# A minibinder against the peptidoglycan-binding protein CsiV

The starting design was an 83-residue helical minibinder that rested its third and fourth helices on CsiV, a peptidoglycan-binding protein from Halopseudomonas. All structures and binding effects described here were computed, and none was measured.

Target sequence: MKSARSLLSNGAALLCLTLIAASVRAQNPETVIVEVAFFSQPSSRLLPAEPADLDWADQALVLRETANSQVREIDTTRQELNDEMARMSRQGYRLQLHKAWTQPVGLGMPIAVTDTDSPASNMGTDPQRVQGLVGIDQGSGLEANVSFWLNHVAADGSPITERIEQTRKLRLDETHYLDHPSLGVLIRLRAN

Starting binder: QDFEVLEYILRLIDKVLSIFENGKPISKDDARKYARFFDSIPTDELQELIREYNKKSKKPLSVVEVILKFRKVKRKLREELDR

Structure prediction before any mutation:
Amino acid sequence: MKSARSLLSNGAALLCLTLIAASVRAQNPETVIVEVAFFSQPSSRLLPAEPADLDWADQALVLRETANSQVREIDTTRQELNDEMARMSRQGYRLQLHKAWTQPVGLGMPIAVTDTDSPASNMGTDPQRVQGLVGIDQGSGLEANVSFWLNHVAADGSPITERIEQTRKLRLDETHYLDHPSLGVLIRLRAN
Amino acid sequence: QDFEVLEYILRLIDKVLSIFENGKPISKDDARKYARFFDSIPTDELQELIREYNKKSKKPLSVVEVILKFRKVKRKLREELDR
Repeated sequence: MKSARSLLSNGAALLCLTLIAASVRAQNPETVIVEVAFFSQPSSRLLPAEPADLDWADQALVLRETANSQVREIDTTRQELNDEMARMSRQGYRLQLHKAWTQPVGLGMPIAVTDTDSPASNMGTDPQRVQGLVGIDQGSGLEANVSFWLNHVAADGSPITERIEQTRKLRLDETHYLDHPSLGVLIRLRAN
Repeated sequence: QDFEVLEYILRLIDKVLSIFENGKPISKDDARKYARFFDSIPTDELQELIREYNKKSKKPLSVVEVILKFRKVKRKLREELDR
């Protein structure tokens, strides 16, 4: 009869989740293309967070303003998340920021991104609706330190900030989803 | 064989979503069992299972699409348990 399949499959799921994949040390490229897409989930319950400090980007390279010739924003024709962004949109996610750039793996500083071109800055008048920090650290593998703030106005008119902050080991040429109850981030690295 | 766990998870996601999408009844006890099962699976670990599958498969899965279904089924179960 068919009950044995259900019991075995449940046990197999638990065992597989406890297995630690053998680490295979990949050669790290010298330069990567970093692509990020930051989303909100409309109608999600809000989880307020502290706004970014006034000096939030002082220890970062601001993507649009940096004079560092090793950091260069990439135009939309080279961005690889567009299909996955369409999937997010069909599930009710709203895109808040999409950026891509090249940088050295060993840059040693995070990249700061904002939505400074957002004409949707409305009566809520905070100077930036989106603030983001993306750091790539090199250790035994590539690790991203990702932080995004979304600054907006709650239904009662009060200002509200939501924040996603995660550290994630990344693999080249793979899309990673950073999970949060009311926000979400897609991040992808590839060799340049 | 290496992917029996992932295939079971995917089938169960689709099964439970179908229950909700078709308006079929589900007992609170069954909903609780499904919710406990899915809550035992960290989203990061599910993503890794999919990536390992995709390295060996001729028809790779969309990580984003699977994760969004997984989040949806967990949300539907939570709503049912809160009724």

The binder's helix 3 ran along the target's Arg168 to Asp179 stretch, making mostly polar contacts. Helix 4 laid Val64, Ile67 and Leu68 against the target's Tyr177 and the helix bearing Glu84, Arg87 and Met88. Below, edited residues are always the binder's, and the partners they touch are the target's.

## Helix 1 and the contact helices

The first candidate was Val5→Lys/Gln47→Val/Glu65→Gln/Arg71→Asn. Val5 had no lasting partner, Gln47 hydrogen-bonded to the Tyr177 backbone, and Glu65 paired with Arg87. Arg71 formed a salt bridge with Asp179 and hydrogen bonds to Gln41, Tyr93 and the His180 backbone. Predicted affinity fell steeply, and no reliable pose emerged. Asparagine is probably too short to span arginine's network, but the blame could not be assigned to one edit.

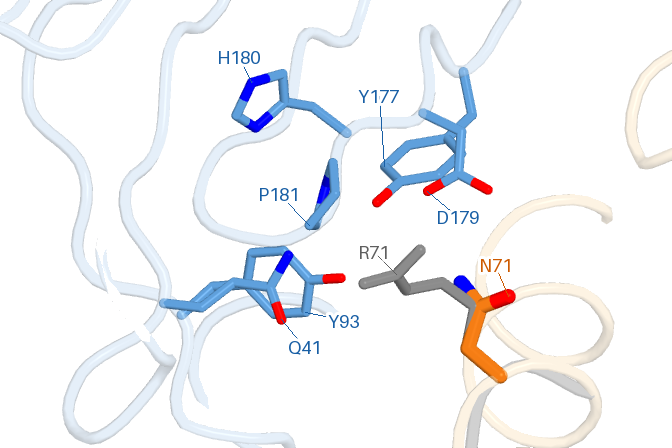
Arg71→Asn laid onto the earlier pose near Gln41, Tyr93, Tyr177 and Asp179, with the old side chain gray, the new one orange and target residues blue. In every panel, a dashed line is a polar contact in that particular model; the text counts only contacts that most of the models share.

In Val5→Leu/Ile41→Ser/Glu48→Leu/Val63→Ala, the first two positions had no regular partners, Glu48 paired with Arg171, and Val63 grazed Thr175. This candidate was predicted to bind more weakly than the start, and its placement was uncertain. Losing the salt bridge may have mattered, as may trimming hydrophobic side chains that supported the fold.

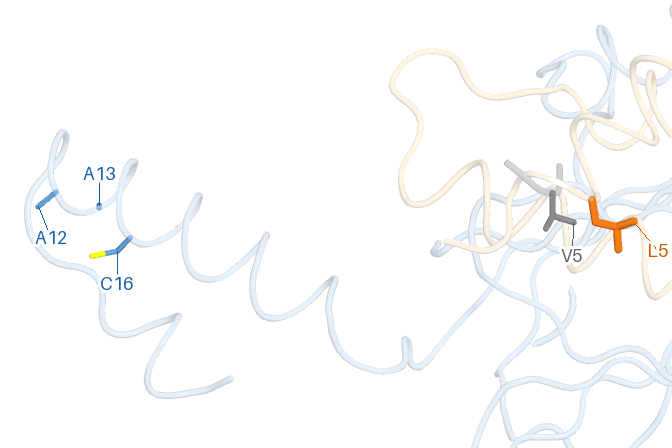
Val5→Leu, with the target's Ala12, Ala13 and Cys16.

Val5→Thr then changed that noncontacting helix 1 position alone. Predicted affinity stayed about level, and the edit was not kept. Threonine also found no partner, although the pose shifted and the binder's Asp44 lost its salt bridge to Arg168.

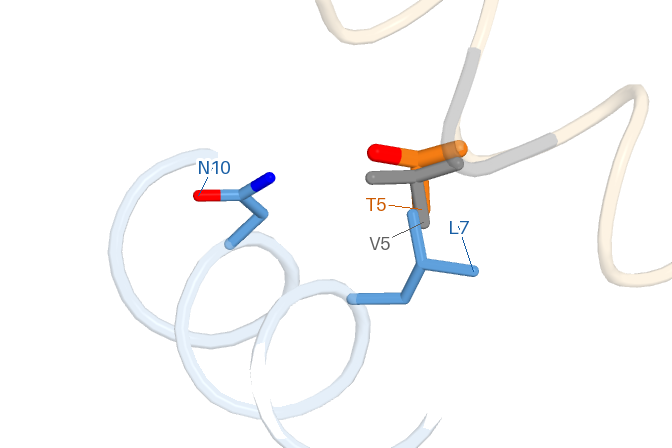
Val5→Thr near the target's Leu7 and Asn10, with the old binder laid onto the new pose.

## Helix 4 at position 64

Val64→Ile added one carbon to a side chain that lay against Glu84 and Met88. Predicted affinity rose sharply, making this the best design so far. In a shifted pose, isoleucine kept Glu84 and exchanged Met88 for Thr175 and Leu186. It likely filled the space between the target's helix and strands better, while keeping valine's branched shape.

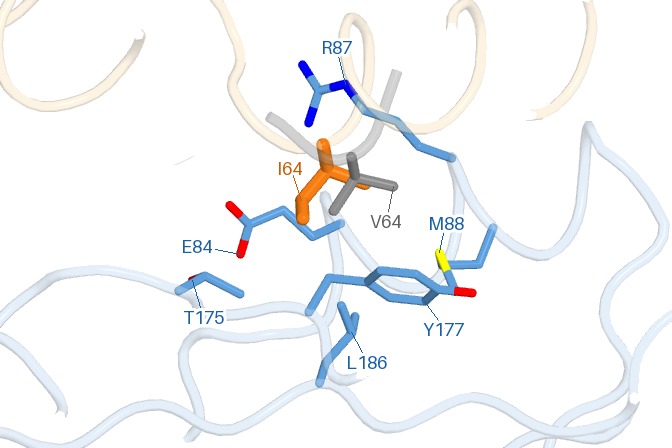
Val64→Ile among the target's Glu84, Met88, Thr175 and Leu186.

## Helix 3 along the Tyr177 strand

Built on the Ile64 design, Tyr8→Leu/Phe37→Gln/Gln47→Leu/Arg51→His altered two aromatics away from the interface and Gln47, the partner of Tyr177. It also replaced Arg51, which paired with Glu174, leaned on Arg171 and hydrogen-bonded to His176 and the Thr175 backbone. The candidate was predicted to bind much more weakly and had no dependable pose. Leucine's side chain cannot hydrogen-bond to a backbone, and losing the aromatics may have loosened the binder's core.

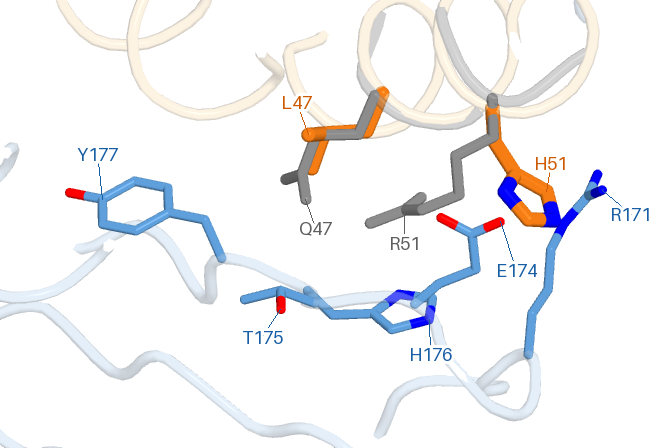
Arg51→His and Gln47→Leu laid onto the earlier pose, beside the target's Glu174 to Tyr177.

Gln47→Glu/Lys55→Arg changed the same glutamine and a lysine that sat near the similarly charged Arg171. Predicted affinity dropped a long way, with no convincing pose. Either edit could have been responsible, though only the first removed a hydrogen-bonding partner of the target.

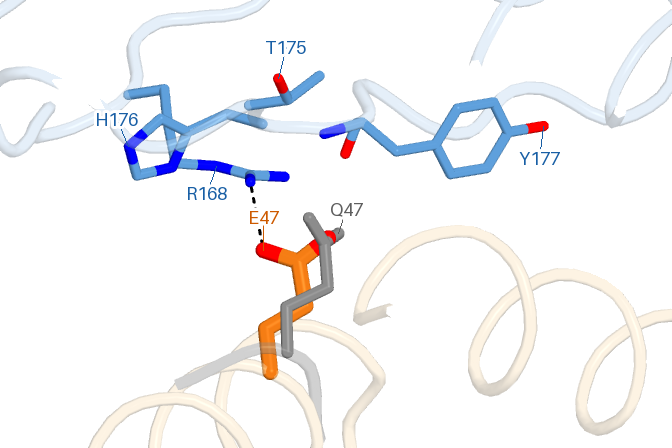
Gln47→Glu, with the target's Arg168, His176 and Tyr177.

Next came Pro25→Asp/Lys33→Tyr/Thr43→Asn/Gln47→His. The first two residues lay off the interface, while Thr43 hydrogen-bonded to Asp179 and, like Gln47, rested on Tyr177. Binding was predicted to be far weaker. The binder shifted, Asn43 only brushed Asp179, and His47 lay on His176 without the backbone bond. The binder's Arg51 also lost its hold on Thr175 and His176. A new bond from its Arg71 to the Pro181 backbone apparently could not make up for the loosening of helix 3.

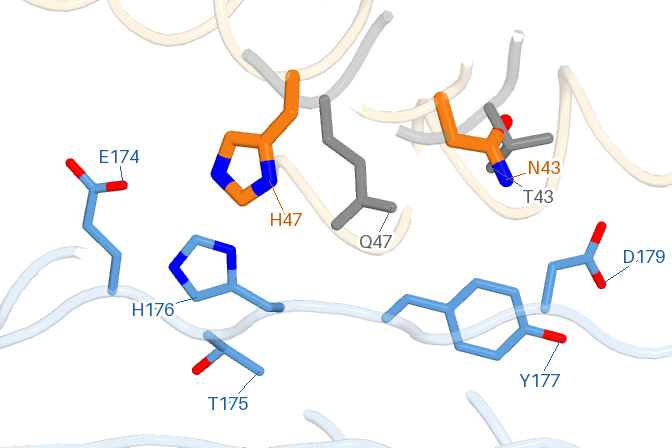
Gln47→His and Thr43→Asn, with the target's His176, Tyr177 and Asp179.

Gln47→Glu on its own swapped the amide bonded to the Tyr177 backbone for a carboxylate of nearly identical shape. Predicted affinity fell heavily, and the pose became unreliable. Glutamine probably donated a hydrogen bond to the backbone carbonyl, which charged glutamate cannot do. This edit was enough to account for the result with Gln47→Glu/Lys55→Arg.

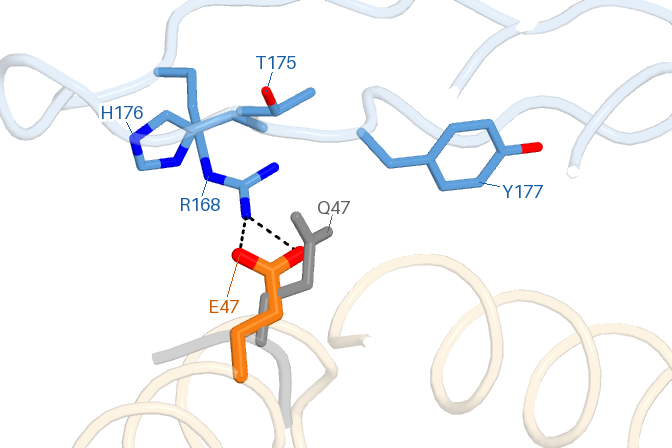
Gln47→Glu alone, beside the target's Thr175, His176 and Tyr177.

## The surface around Arg87 and Tyr177

Glu65→Tyr replaced an acid that lay against Arg87 and formed a salt bridge with it. The candidate was predicted to bind far more weakly, and could not be placed with confidence. The lost charge pairing is a plausible cause, perhaps compounded by the ring's bulk.

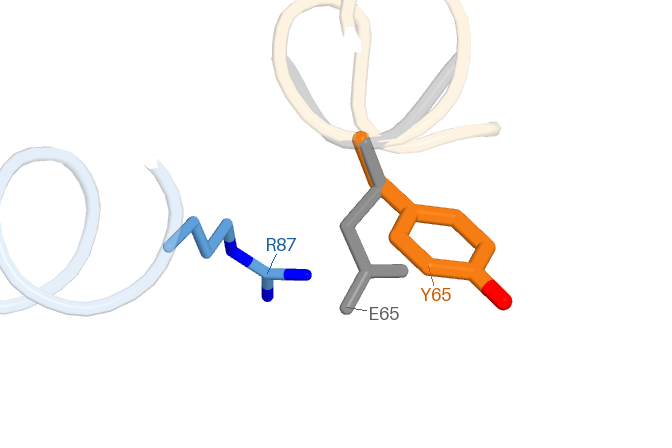
Glu65→Tyr, with the target's Arg87.

Phe37→Gln/Arg51→Lys/Glu65→Gly/Leu68→Asp changed the noncontacting Phe37, Arg51 beside Glu174, Glu65 beside Arg87, and Leu68, which nestled among Arg87, Met88, Gln91 and Tyr93. There was a large fall in predicted affinity and no trustworthy pose. A charge in leucine's largely nonpolar seat would be costly, and glycine tends to destabilize helices, but neither effect was isolated.

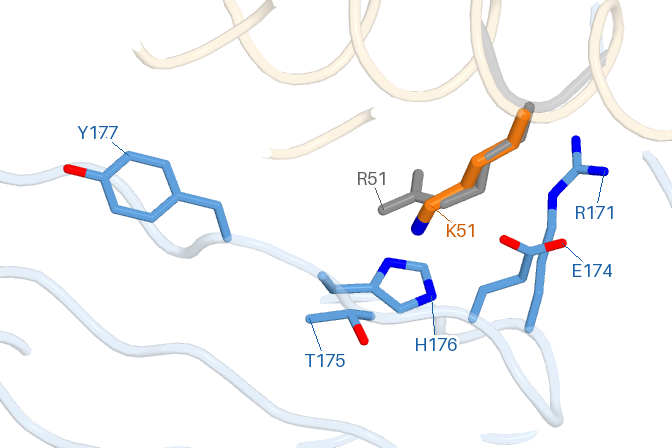
Arg51→Lys laid onto the earlier pose, near the target's Glu174, Thr175 and His176.

Glu48→Asp/Ile67→Val shortened the acid paired with Arg171 and a hydrophobic side chain resting on Tyr177. Predicted affinity rose, and both edits joined Ile64 in the best design so far. Each new residue kept its predecessor's contact, and the binder's Ile64 now also reached Arg87. Shorter side chains may have allowed closer seating, though the contacts did not show which edit helped.

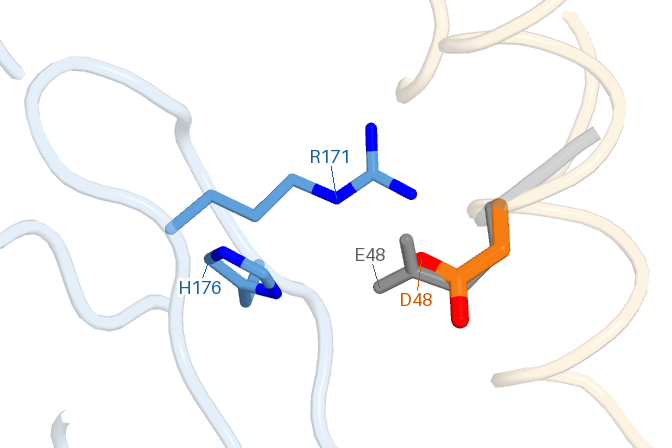
Glu48→Asp, with the target's Arg171 and His176.

## The charged patch around Arg171 and Glu174

Arg51→Glu/Glu52→Pro/Lys55→Arg/Glu65→Gln replaced the salt-bridge partners of Glu174, Arg171 and Arg87, along with the lysine near Arg171. Much weaker binding was predicted. Glu51 paired with Arg168 but faced the negative Glu174, Pro52 lost contact, Arg55 leaned on Arg171, and Gln65 held Arg87 by a hydrogen bond instead. The binder's Asp48 switched from Arg171 to Arg168. Charge repulsion and a proline within helix 3 were both likely liabilities.

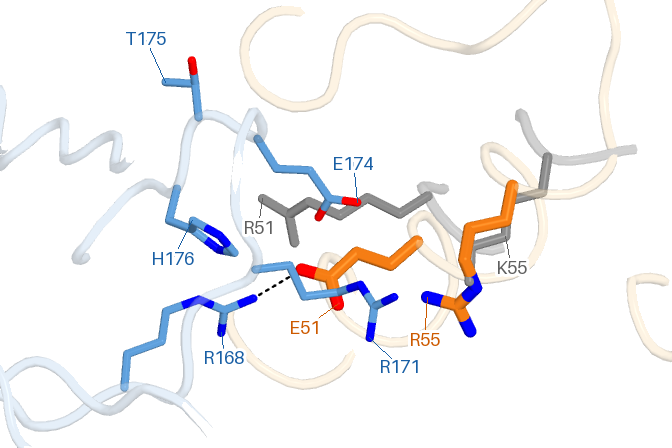
Arg51→Glu and Lys55→Arg, with the target's Arg168, Arg171 and Glu174.

Ile26→Leu/Gln47→Glu/Lys55→Arg/Asp82→Glu combined two conservative edits off the interface with changes to the residues facing Tyr177 and Arg171. Predicted affinity plunged, leaving no credible pose. Glu47, already damaging by itself, was the simplest explanation.

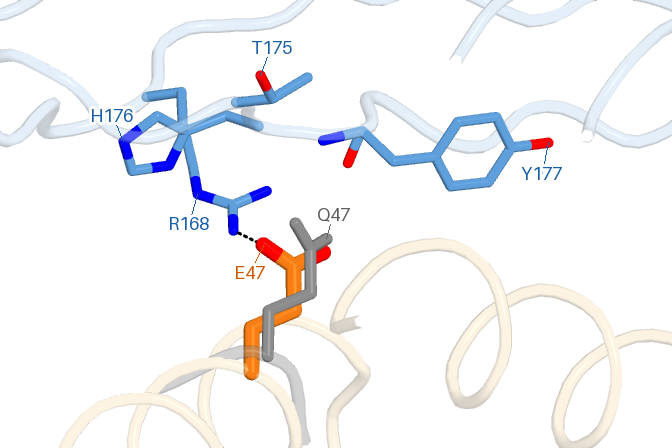
Gln47→Glu, near the target's Arg168 and Tyr177.

Lys55→Tyr removed the positive charge next to Arg171. Predicted affinity was essentially unchanged, so lysine stayed. Tyrosine made no lasting contact, and the binder's Asp48 and Ile64 let go of Arg171 and Arg87, respectively. Any relief of repulsion was perhaps small or offset by those losses.

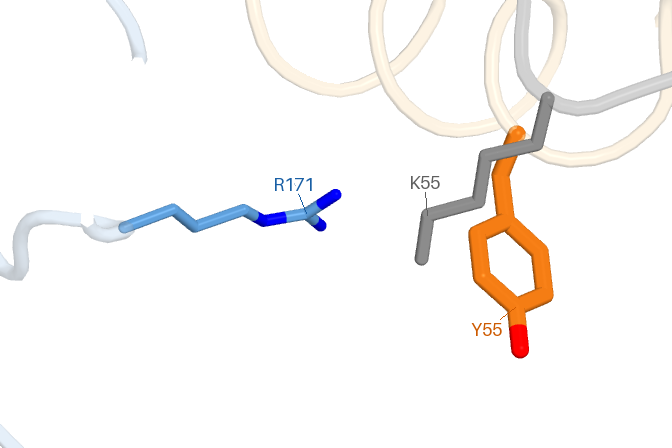
Lys55→Tyr, with the target's Arg171.

Arg51→Ile/Ile64→Met changed the arginine bonded to Glu174, Thr175 and His176, and the isoleucine seated among Glu84, Arg87, Thr175 and Leu186. The pair was predicted to bind far more weakly. Ile51 touched Arg171 and His176 but made no polar bonds. Met64 traded Arg87 and Thr175 for Met88 and Tyr177, and the binder's Glu65 lost its salt bridge. The missing polar bonds or methionine's different fit could each have contributed.

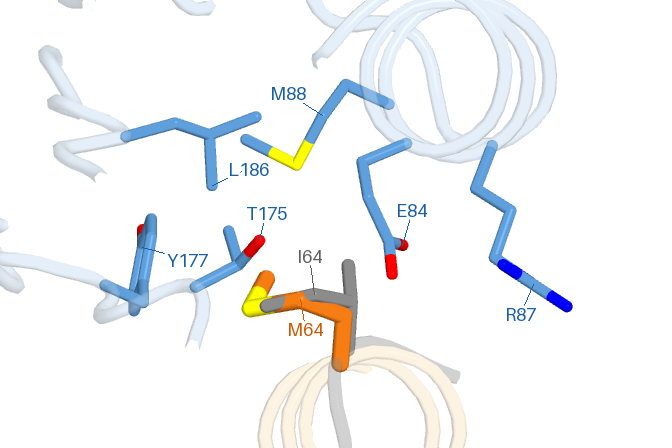
Ile64→Met among the target's Glu84, Met88, Tyr177 and Leu186.

Asp82→Glu lengthened a partnerless acid near the binder's C terminus. Predicted affinity hardly moved, and the edit was left behind. Glu82 likewise stayed out of steady contact, while the binder's Glu65 settled against Arg87.

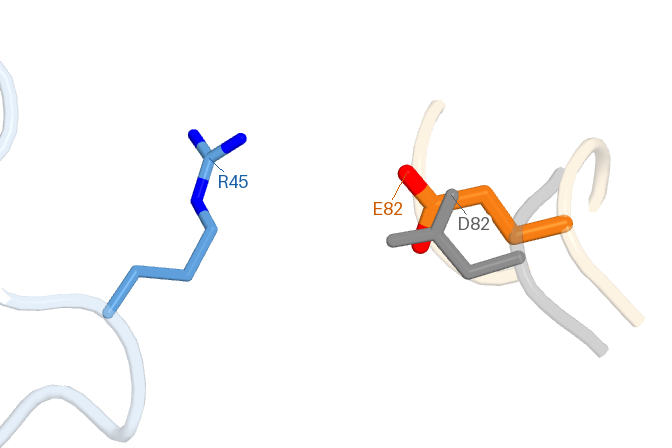
Asp82→Glu, with the target's Arg45.

Asp44→Glu/Arg51→His/Lys55→Arg/Ser62→Asp changed the acid paired with Arg168, the arginine bonded to Glu174, Thr175 and His176, the lysine near Arg171, and a loop serine that skimmed Glu84 and Arg87. The candidate was predicted to bind more tightly, and all four edits were kept. Glu44 retained Arg168, and His51 lay on Glu174 and preserved the Thr175 backbone bond. Arg55, though still near Arg171, took over the salt bridge to Glu174, and Asp62 formed a new one with Arg87. These pairings plausibly outweighed the loss of the Arg171 bridges from the binder's Asp48 and Glu52, but no edit could be credited alone. His51 and Arg55 had each appeared in candidates with weaker predicted binding, always alongside other suspect edits.

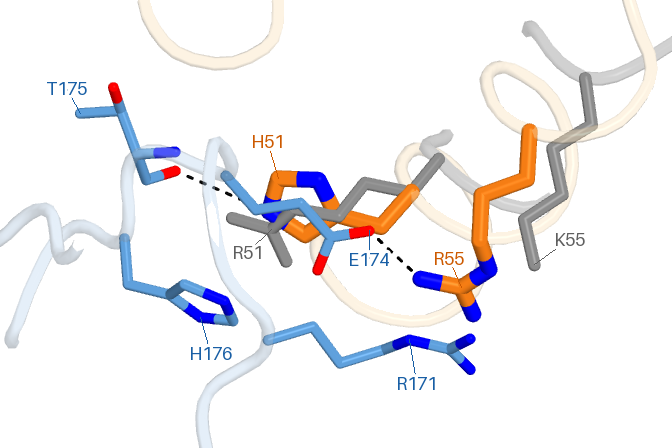
Arg51→His and Lys55→Arg, with the target's Arg171, Glu174, Thr175 and His176.

## What the target asks of a binder

That candidate was the best overall, with a confidently modelled interface and predicted affinity far above the start. It carried Asp44→Glu/Glu48→Asp/Arg51→His/Lys55→Arg/Ser62→Asp/Val64→Ile/Ile67→Val.

Final binder: QDFEVLEYILRLIDKVLSIFENGKPISKDDARKYARFFDSIPTEELQDLIHEYNRKSKKPLDVIEVVLKFRKVKRKLREELDR

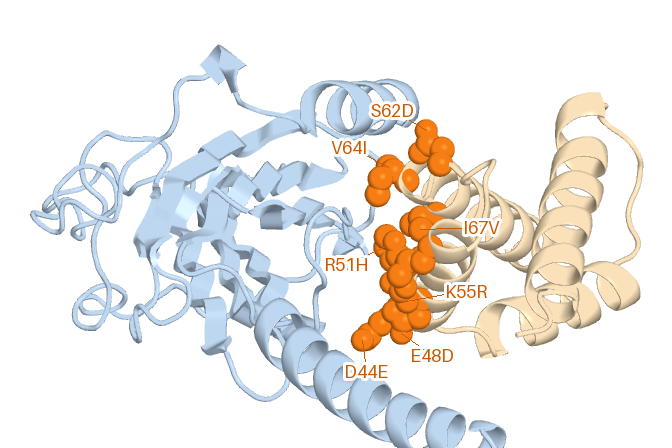
The final complex, with the target pale blue, the binder pale orange and side chains that differ from the start as orange spheres.

The predictions favored a compact hydrophobic patch on the binder's helix 4: isoleucine at 64, the only edit to help on its own, with valine at 67 and leucine at 68. On helix 3 they favored glutamine at 47 for the target's Tyr177 backbone, and a hydrogen-bonding residue at 51 for the Thr175 backbone. The binder's Thr43 and Arg71 held the target's Asp179, although neither was tested alone.

Around that center, the predictions favored complementary charges: an acid at binder position 44 for the target's Arg168, acids at 62 and 65 near Arg87, and an arginine at 51 or 55 for Glu174. Salt bridges to Arg171 appeared dispensable, and single edits at 5 and 82 made little difference. The clearest things to avoid were glutamate at 47 and tyrosine at 65. Evidence from combined edits also argued against other replacements of Gln47, an acid at 51 or 68, and proline or glycine within the contact helices.